What makes a nanobody better against an EthD domain-containing protein

The target is an EthD domain-containing protein from Alphaproteobacteria.

Target sequence: MSASYIVRYHGTAPDPTAFVDHYRNSHAPILQRFPGIGSLVLHKGADFTDPFPVNPGGNLLIAEMTFDDLPSLNAALASSARADARDDFREFPAFDGEVTHQAFVSERLF

Starting nanobody, the first template, numbered straight along the chain rather than by an antibody scheme: QVQLQESGGGLVQPGGSLRLSCAASGTSVELLQLGWYRQAPGKERELVASINGRGIIYYAESVEGRFTISRDNVKNTLYLQMNSLKPEDTAMYYCRDVMYNSWGQGTQVTVSS

Structure prediction before any mutation:
């Protein structure tokens, strides 16, 4: 089984392009230095068509980082690169919403 | 652990001024990404103004030119100077730090017609 660290930016940014650009150009290079990180995928909110009624999500961005296991994820969170990522968070453009962090133990079903 | 406490709200006439304060503890205000939010009855909370770690400031269009955000690193306090107040500025005002997702308790601003 693998582990994922998921950060959700639920809400809006007054300048969404500038927010994403900061993530891509400044934040992501810092995350690449996390020890043991396997991947980083940045999910940008998108419009979709579903023929059934659904309650659409409100996330501007979801960042998904993968690790071999939970111990590897925790080691990355304890690293100096993690501290650098926390410092960079204060550099983001304005955000009107909530930022949450959650770890998952992942199982591939197909 | 970051704690935030607002003060300075009150009742004011249209066209009047108020200065809100947000005292921070647990870390220095210059290391935070701070903002002022407001919520009027029956409405969603909205971002009014923010200042990031580099001192870059944002204002909502509805308050630009009338409100000024600032921080005092010696007093460890965030301010919102509100000038030319209008009845539509009536709301509970909160300060917030995005880094720690910390909120203050709020301070009421009422602009009476």
């Amino acid at each position: 089984m693998s582990a994922s660290y998921i950060v959700r930016y639920h809400g809006t940014a007054p300048d969404p392009t500038a927010f994403v650009d900061h993530y891509r150009n400044s934040h992501a290079p810092i995350l690449q230095r996390f020890p043991g990180i396997g991947s980083l995928v940045l999910h940008k909110g998108a419009d979709f068509t579903d023929p059934f009624p659904v309650n659409p999500g409100g996330n501007l961005l979801i960042a998904e980082m993968t690790f071999d296991d939970l111990p590897s994820l925790n080691a990355a969170l304890a690293s100096s690169a993690r501290a650098d990522a926390r410092d960079d968070f204060r550099e983001f453009p304005a955000f009107d919403g909530e930022v949450t962090h959650q770890a998952f133990v992942s199982e591939r079903l197909f | 652990q970051v704690q935030l406490q607002e003060s300075g709200g009150g009742l004011v006439q249209p066209g009047g001024s108020l200065r809100l304060s947000c005292a921070a503890s647990g870390t220095s205000v210059e290391l935070l990404q701070l903002g002022w939010y407001r919520q009027a009855p029956g409405k969603e909370r909205e971002l009014v103004a923010s200042i990031n770690g580099r001192g870059i400031i944002y204002y909502a269009e509805s308050v630009e030119g009338r409100f000024t955000i600032s921080r005092d690193n010696v007093k460890n306090t965030l301010y919102l100077q509100m000038n030319s107040l209008k009845p539509e500025d009536t709301a509970m005002y909160y300060c917030r730090d995005v880094m720690y997702n910390s909120w203050g308790q709020g301070t009421q601003v009422t602009v009476s017609s």

Nothing here was measured: the structures are modelled, and every effect on binding is a computed call that rests on how a structure prediction model judged the interface.

The first variant carries two neighbouring CDR3 edits, M99F and Y100Q. What the pair does to predicted binding is strengthen it, by a plain margin, so both edits go into the template. In the starting design, M99 packs on the target's F89 and R90, two helix residues. F99 still packs on F89 but also reaches the target's Y9, F19, F92 and V99, and its backbone hydrogen-bonds to R86. Position 100 changes little, since Y100 and Q100 both make only slight contact with R86. Next door, V98 shifts its packing from F89 to F95, and Y37 no longer packs on D96. The likely reason for the gain is that an aromatic ring suits a patch this rich in aromatic residues, though the two edits came together and neither is proven alone.

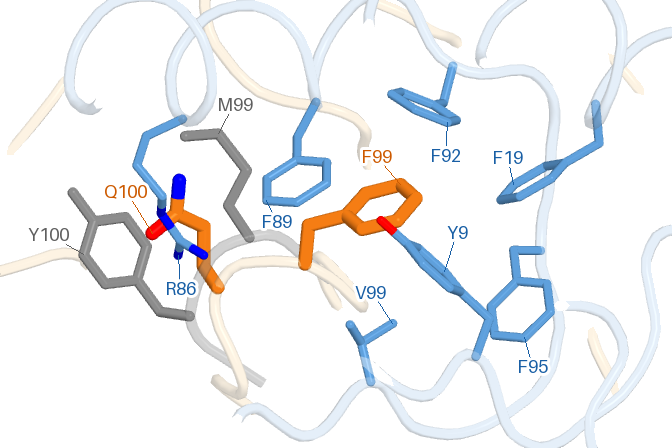
Close-up of M99F and Y100Q, with the old side chains gray, the new ones orange, and target residues including Y9, F19, R86, F89 and F92 blue. These views use one predicted model apiece and draw its polar contacts as dashes; the text follows the consensus of the predictions, so the two can differ.

Next come L31I in CDR1 and N52L in CDR2. Predicted binding to the target under this pair is badly impaired, and the template stays as it was. In the template, L31 packs on the target's R90, while N52 makes light contact with R90, E91 and F92. For the variant, the model finds no placement it trusts, so there are no new contacts to read. L31I is a small change, one greasy side chain for another of the same size. N52L swaps a polar side chain for a greasy one, which may sit poorly beside charged E91, but the trial can't separate the two.

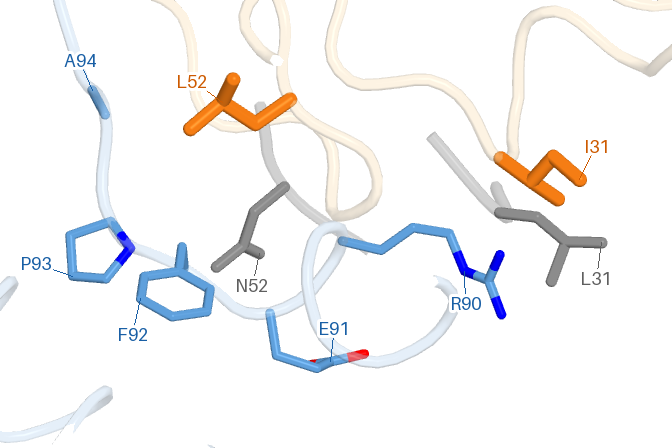
Close-up of L31I and N52L, with the target's R90, E91, F92, P93 and A94.

Q33N in CDR1 is then tried with R54K in CDR2. Per the model, this pair probably enhances recognition of the target, and by a large step, so N33 and K54 join the template. Q33 packs on the target's R90 and its side chain hydrogen-bonds to the backbone of P93. N33 keeps the packing on R90, but its side chain now bonds to the backbone of F89 and F92. At position 54 the contacts don't change: arginine and lysine both pack on E91 and form a salt bridge with it. The contacts therefore point towards position 33, where a shorter side chain of the same polar type may fit better, but the credit formally belongs to the pair.

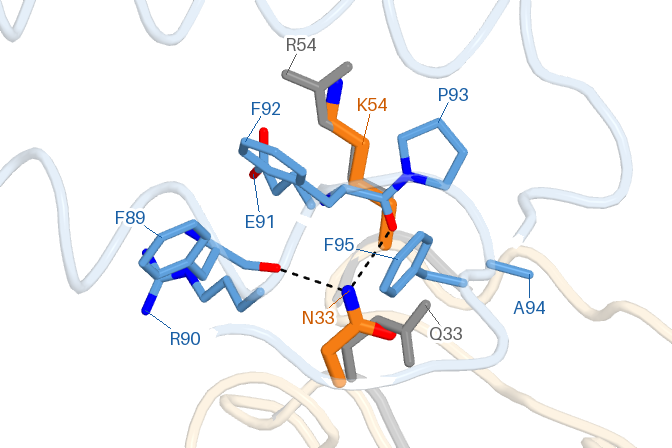
Close-up of Q33N and R54K, with target residues including F89, R90, E91, F92 and P93.

The following variant combines K54R, which puts the original arginine back, with F99I in CDR3. What it does to predicted binding is weaken it, and neither edit is kept. R54 packs on E91 and keeps the salt bridge, just as K54 does. The visible change is at 99. F99 packs on the target's Y9, F19, F89, F92 and V99 and has its backbone bond to R86; I99 packs on F89 alone. Isoleucine is greasy but smaller and not aromatic, so it probably fills the patch less well.

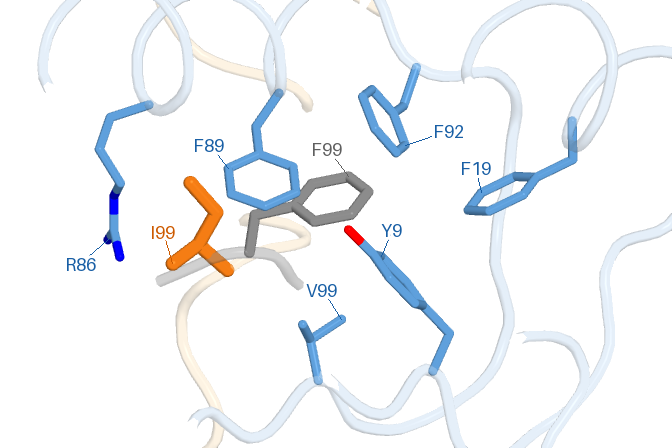
Close-up of F99I, with the target's Y9, F19, R86, F89, F92 and V99.

I56E in CDR2 is paired with Q100Y, which restores the original tyrosine in CDR3. Predicted binding under these edits is preserved, about level with the template, which is left unchanged. Neither I56 nor E56 has a steady contact with the target, and Q100 and Y100 both touch R86 only lightly. The one notable difference is that K54 no longer shows its salt bridge with E91. That loss comes without a clear predicted penalty here, so the salt bridge may be less decisive than it looks.

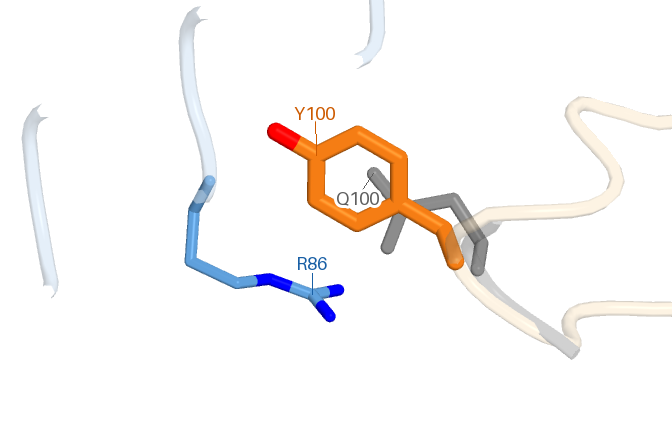
Close-up of Q100Y beside the target's R86.

Now two template residues change at once, N33I in CDR1 and K54N in CDR2. Per the model, the pair probably impairs recognition of the target, and severely, so it is dropped. N33 had been bonding through its side chain to the backbone of F89 and F92 while packing on R90, and K54 had been packing on E91 with a salt bridge. The model gives no reliable placement for the variant, so its contacts can't be compared. Still, isoleucine can't make a side-chain hydrogen bond and asparagine carries no charge to pair with E91, so either loss could plausibly contribute.

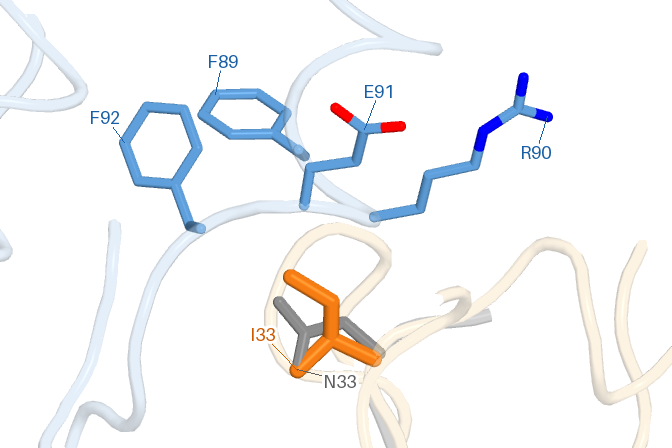
Close-up of N33I, the variant laid onto the earlier design's pose, with the target's F89, R90, E91 and F92.

Two CDR1 edits follow, L31Y and N33L. What they do to predicted binding is weaken it, again by a wide margin, and the template holds. Y31 packs on the target's R90, where L31 had only grazed it, so that position gains contact. L33 packs on F92 but loses the side-chain bonds to the backbone of F89 and F92, as well as the packing on R90. Further off, F99's backbone bond to R86 disappears. The likeliest reading is that a greasy side chain at 33 can't replace what a polar one does there, though L31Y may share the blame.

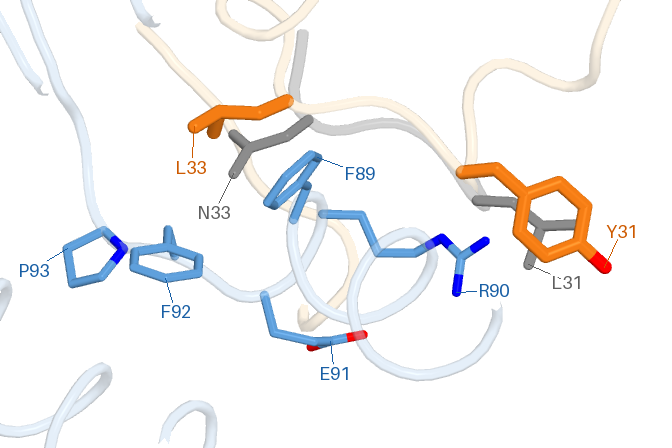
Close-up of L31Y and N33L, with the target's F89, R90, E91, F92 and P93.

In CDR3, V98M and F99V are tried together. Predicted binding to the target under this pair is impaired, and the template doesn't take it. M98 packs on the target's F19 and F92, whereas V98 packs on F95. V99 keeps the backbone bond to R86, but its packing shrinks to F89 and R90, leaving Y9, F19, F92 and V99 of the target without their contact from this position. M98 takes over some of that surface, apparently not enough. Valine is small and has no ring, which may explain the shortfall, though the two edits aren't separated.

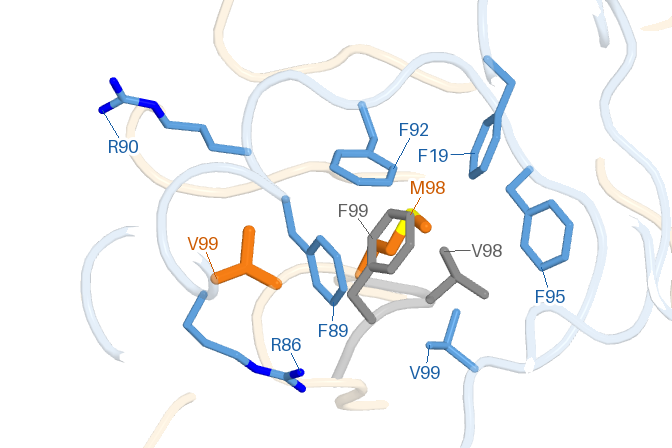
Close-up of V98M and F99V, the old binder laid onto the new pose, with target residues including F19, R86, F89, F92 and F95.

V98P is a single edit in CDR3. Per the model, it probably enhances recognition of the target, by a plain margin, and P98 enters the template. Because nothing else changes, this edit earns the credit by itself. The contacts don't explain it, though. V98 and P98 both pack on the target's F95, and the only listed difference is a loss: R96 no longer forms a salt bridge with E98.

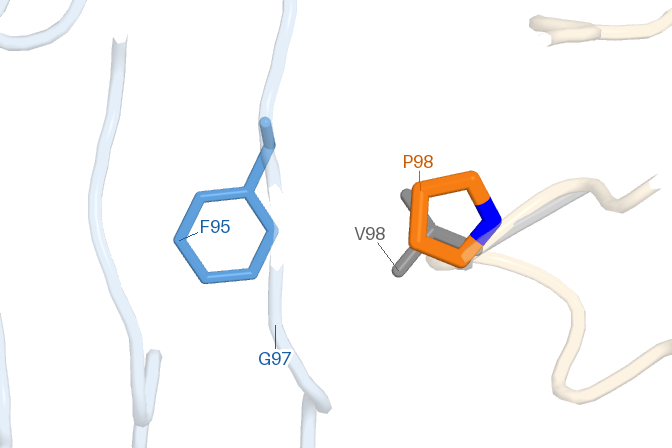
Close-up of V98P, with the target's F95 and G97.

The next variant has L32I in CDR1 and G53R in CDR2. What it does to predicted binding is weaken it, and the template stays put. I32 touches R90 as lightly as L32 did. G53 holds a backbone-to-backbone hydrogen bond with R90, and R53 keeps it while adding salt bridges to D87 and E91 and packing on R90 and E91. The new positive charge also sits close to R90, which is positive too, so some of the gain may be cancelled. L31 trades its packing on R90 for a backbone bond to the same residue.

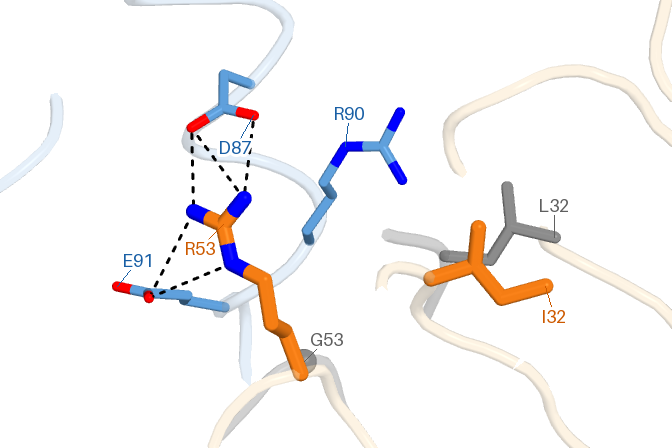
Close-up of L32I and G53R, with the target's D87, R90 and E91.

L31E in CDR1 comes with I56T in CDR2. Predicted binding under the two edits is preserved, with no clear difference from the template, which isn't replaced. L31 packs on the target's R90; E31 forms a salt bridge with it instead, as expected for opposite charges. Position 56 has no steady contact before or after. One kind of contact with R90 seems to stand in for the other, without a clear net gain.

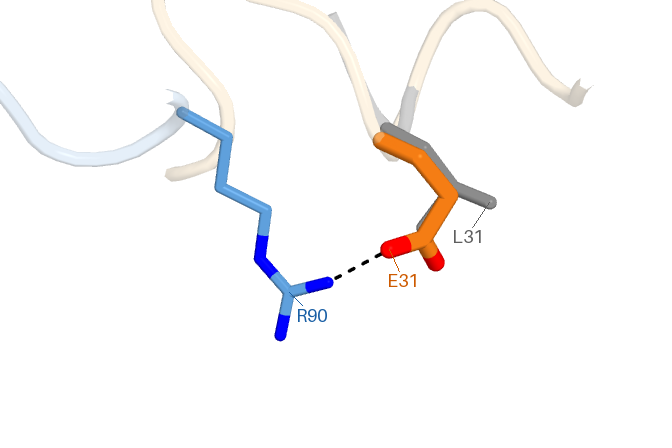
Close-up of L31E beside the target's R90.

G53R now appears by itself. Per the model, it probably leaves recognition of the target intact, and the template keeps G53. The contacts match those seen with L32I: salt bridges to D87 and E91, packing on R90 and E91, the backbone bond to R90 retained, and like charge near R90. L31 again loses its packing on R90. With R53 present in both variants, the difference between them is L32I, so that modest-looking edit probably accounts for the earlier loss, even though its own contacts hardly change.

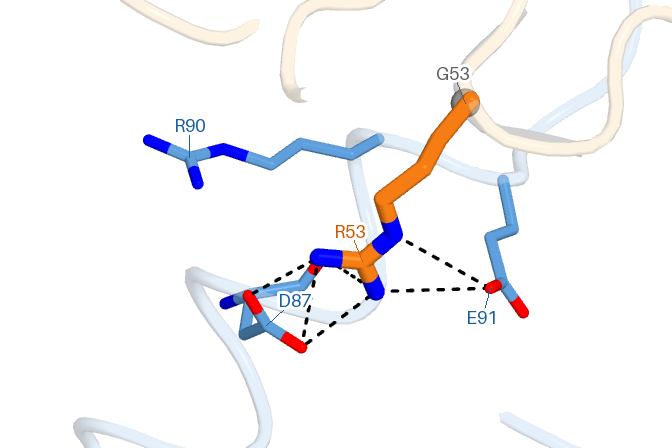
Close-up of G53R, with the target's D87, R90 and E91.

S50W in CDR2 is combined with F99I in CDR3. What the pair does to predicted binding is weaken it greatly, and the template is unchanged. S50 only grazes A94, while W50 packs on F92, P93 and A94. E30 and G53 also have backbone bonds to R90 in the variant. Against that, I99 packs on F89 alone, where F99 covers Y9, F19, F89, F92, F95 and V99, and N33 loses its side-chain bond to the backbone of F92. More contact at 50 evidently doesn't make up for the rest, and the bulk of tryptophan may itself disturb the fit.

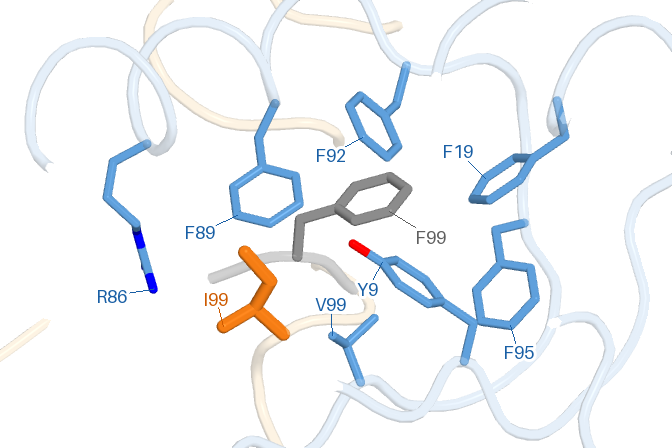
Close-up of F99I, with target residues including Y9, F19, F89, F92 and V99.

Two more CDR2 edits come together, S50M and K54G. Predicted binding to the target under them is impaired, so neither is carried on. M50 packs on P93 and A94, more than S50 managed. G54, with no side chain to offer, gives up the packing and salt bridge with E91 and makes only slight contact with R90 and E91. Q100 also loses a hydrogen bond to R86. Losing a positive charge opposite E91 is a reasonable explanation, but S50M can't be cleared.

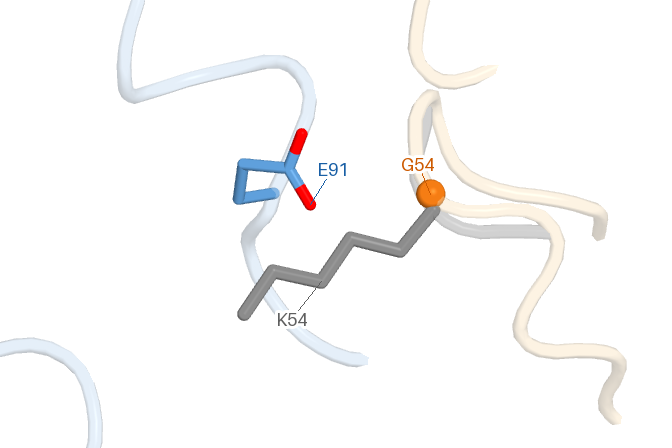
Close-up of K54G beside the target's E91.

N52K is another single edit, in CDR2. Per the model, it probably impairs recognition of the target, by a plain margin, and N52 remains in the template. N52 packs on E91 and its side chain hydrogen-bonds to the backbone of E91 and F92. K52 keeps the packing and the bond to E91 but loses the one to F92. K54 is affected as well, giving up its salt bridge with E91 for a backbone bond to that residue. A second lysine so near the first may crowd it, since like charges repel.

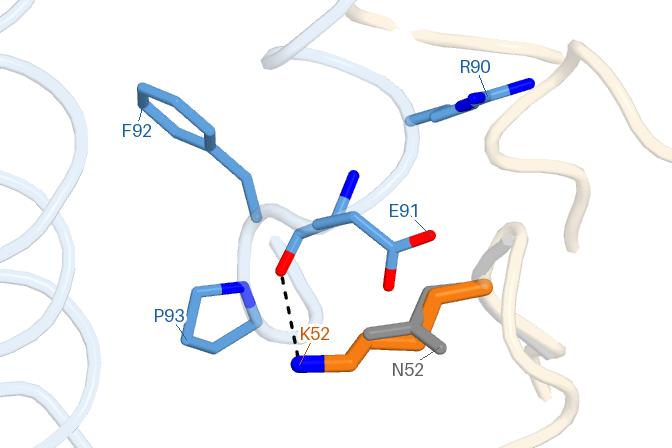
Close-up of N52K, with the target's R90, E91, F92 and P93.

In CDR3, P98R is tried with F99L. What these edits do to predicted binding is weaken it severely, and the template survives intact. P98 had packed on F95 and F99 on the wide patch from Y9 to V99. The variant has no placement firm enough to show what replaces those contacts. A charged arginine in place of a greasy residue beside F95 is an obvious suspect, but leucine also removes the aromatic ring at 99, and the two can't be told apart.

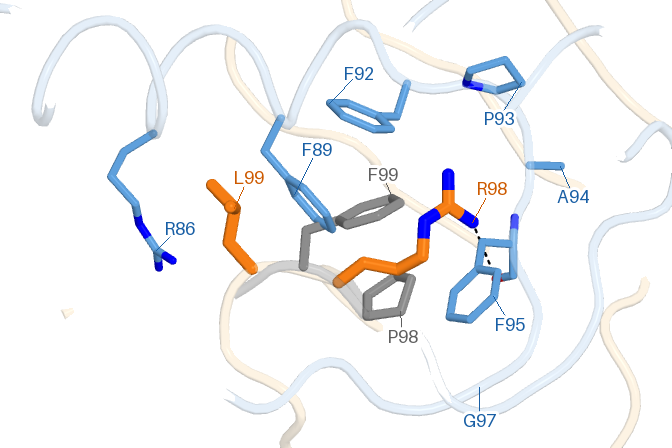
Close-up of P98R and F99L, with target residues including R86, F89, F92, F95 and G97.

N33M in CDR1 is paired with R96S in CDR3. Predicted binding under this pair is impaired, and the template doesn't change. M33 packs on R90 and A94 but loses the side-chain bonds to the backbone of F89 and F92. R96's side chain bonds to the backbone of G97, and S96, being much shorter, has no steady contact at all. Both sites swap polar contacts for less, so the loss can't be assigned to one of them.

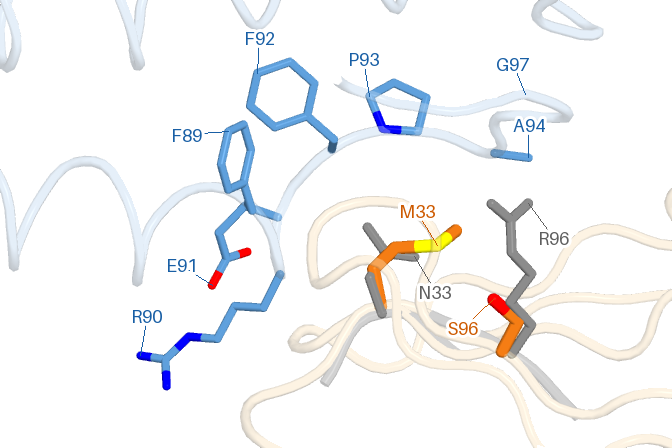
Close-up of N33M and R96S, with target residues including F89, R90, F92, A94 and G97.

Another CDR3 pair is R96K with F99W. Per the model, it probably impairs recognition of the target, so R96 and F99 stay. This happens despite some gains: K96 keeps the bond to the backbone of G97 and adds a salt bridge with E98, W99's backbone bonds to R86, and N33 bonds to the backbone of R90. W99 still packs on most of the patch but misses Y9, and P98 loses F95. Tryptophan is aromatic but larger than phenylalanine, and may be too big for this spot.

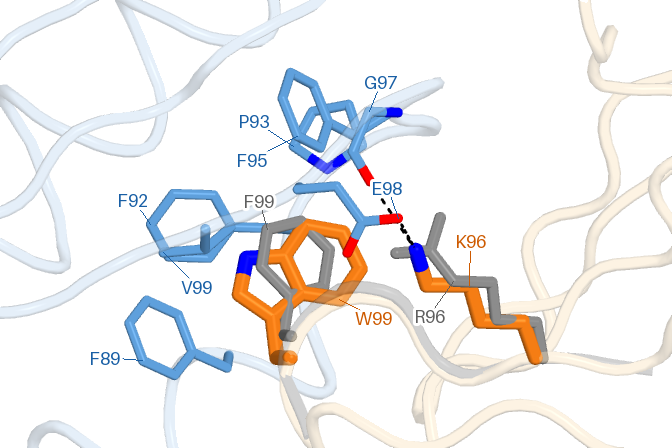
Close-up of R96K and F99W, with target residues including F89, F92, F95, E98 and V99.

L31Q in CDR1 is tested with Q100Y in CDR3. What they do to predicted binding is leave it as is, within the model's ability to tell, and the template is kept. Q31 only brushes R90, where L31 packs on it, and Y100 loses Q100's hydrogen bond to R86. In return, R96 forms a salt bridge with E98 and N101's side chain bonds to the backbone of V99. Small losses and gains seem to balance.

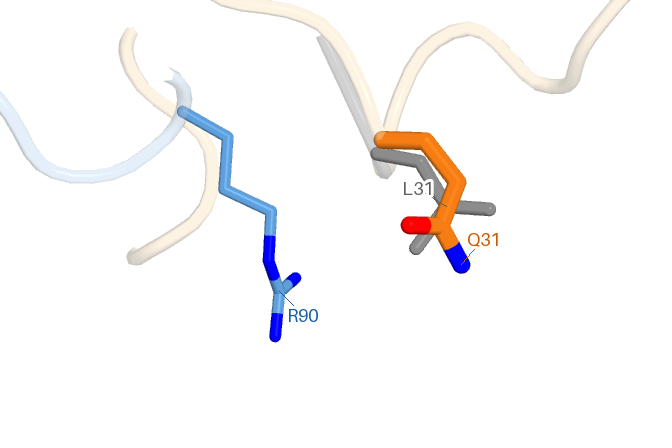
Close-up of L31Q beside the target's R90.

The best design overall is therefore the template that has stood since V98P. It differs from the starting nanobody by Q33N, R54K, V98P, M99F and Y100Q, and its predicted binding is far better than the start's, with a confidently modelled interface.

Final nanobody: QVQLQESGGGLVQPGGSLRLSCAASGTSVELLNLGWYRQAPGKERELVASINGKGIIYYAESVEGRFTISRDNVKNTLYLQMNSLKPEDTAMYYCRDPFQNSWGQGTQVTVSS

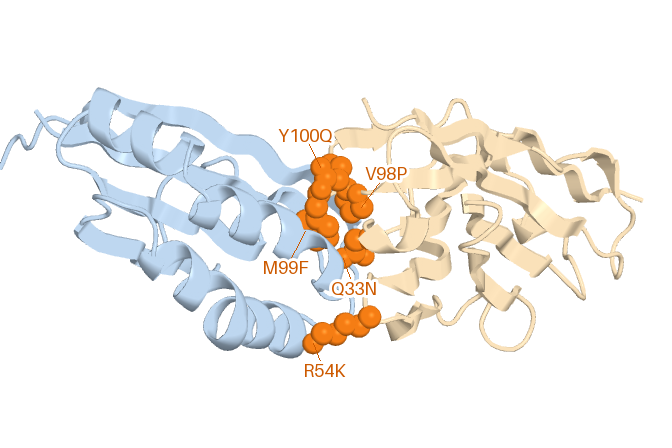
The whole final complex, with the target pale blue, the binder pale orange, and the side chains that differ from the start shown as orange spheres.

So what does this target want from a binder? Above all, the predictions favor phenylalanine at position 99, set among the target's Y9, F19, F89, F92, F95 and V99. Isoleucine, valine, leucine and tryptophan all appear in weaker variants, which suggests a ring of the right size. Each came with a second edit, so the case is consistent rather than proven.

At 33, they favor a small polar side chain that can bond to the backbone of F89 and F92. Isoleucine, leucine and methionine there all coincide with losses, again always in pairs. At 52, asparagine is worth keeping: lysine alone is predicted to weaken binding, and leucine appears in a much weaker pair.

At 54, a positive charge facing E91 looks sensible, and lysine and arginine make the same contacts. Asparagine and glycine appear only in weaker pairs, yet one variant lost the salt bridge at no clear cost, so it isn't the whole story. At 98, proline beats valine in a clean comparison, for reasons the contacts don't show, while methionine and arginine turn up in weaker pairs. At 96, arginine is the safe choice, as serine and lysine were both in losing pairs.

Other positions are more forgiving. Position 31 accepts glutamate or glutamine in variants that hold level, 100 accepts glutamine or tyrosine, and 56 doesn't steadily touch the target. Arginine at 53 adds salt bridges but no predicted gain. Avoid large side chains at 50, which add contact in variants that still lose, and be wary of L32I. The broader lesson is that more contacts don't guarantee better predicted binding. What the predictions favor is a well-sized aromatic in the greasy patch, with small polar side chains meeting the backbone beside it.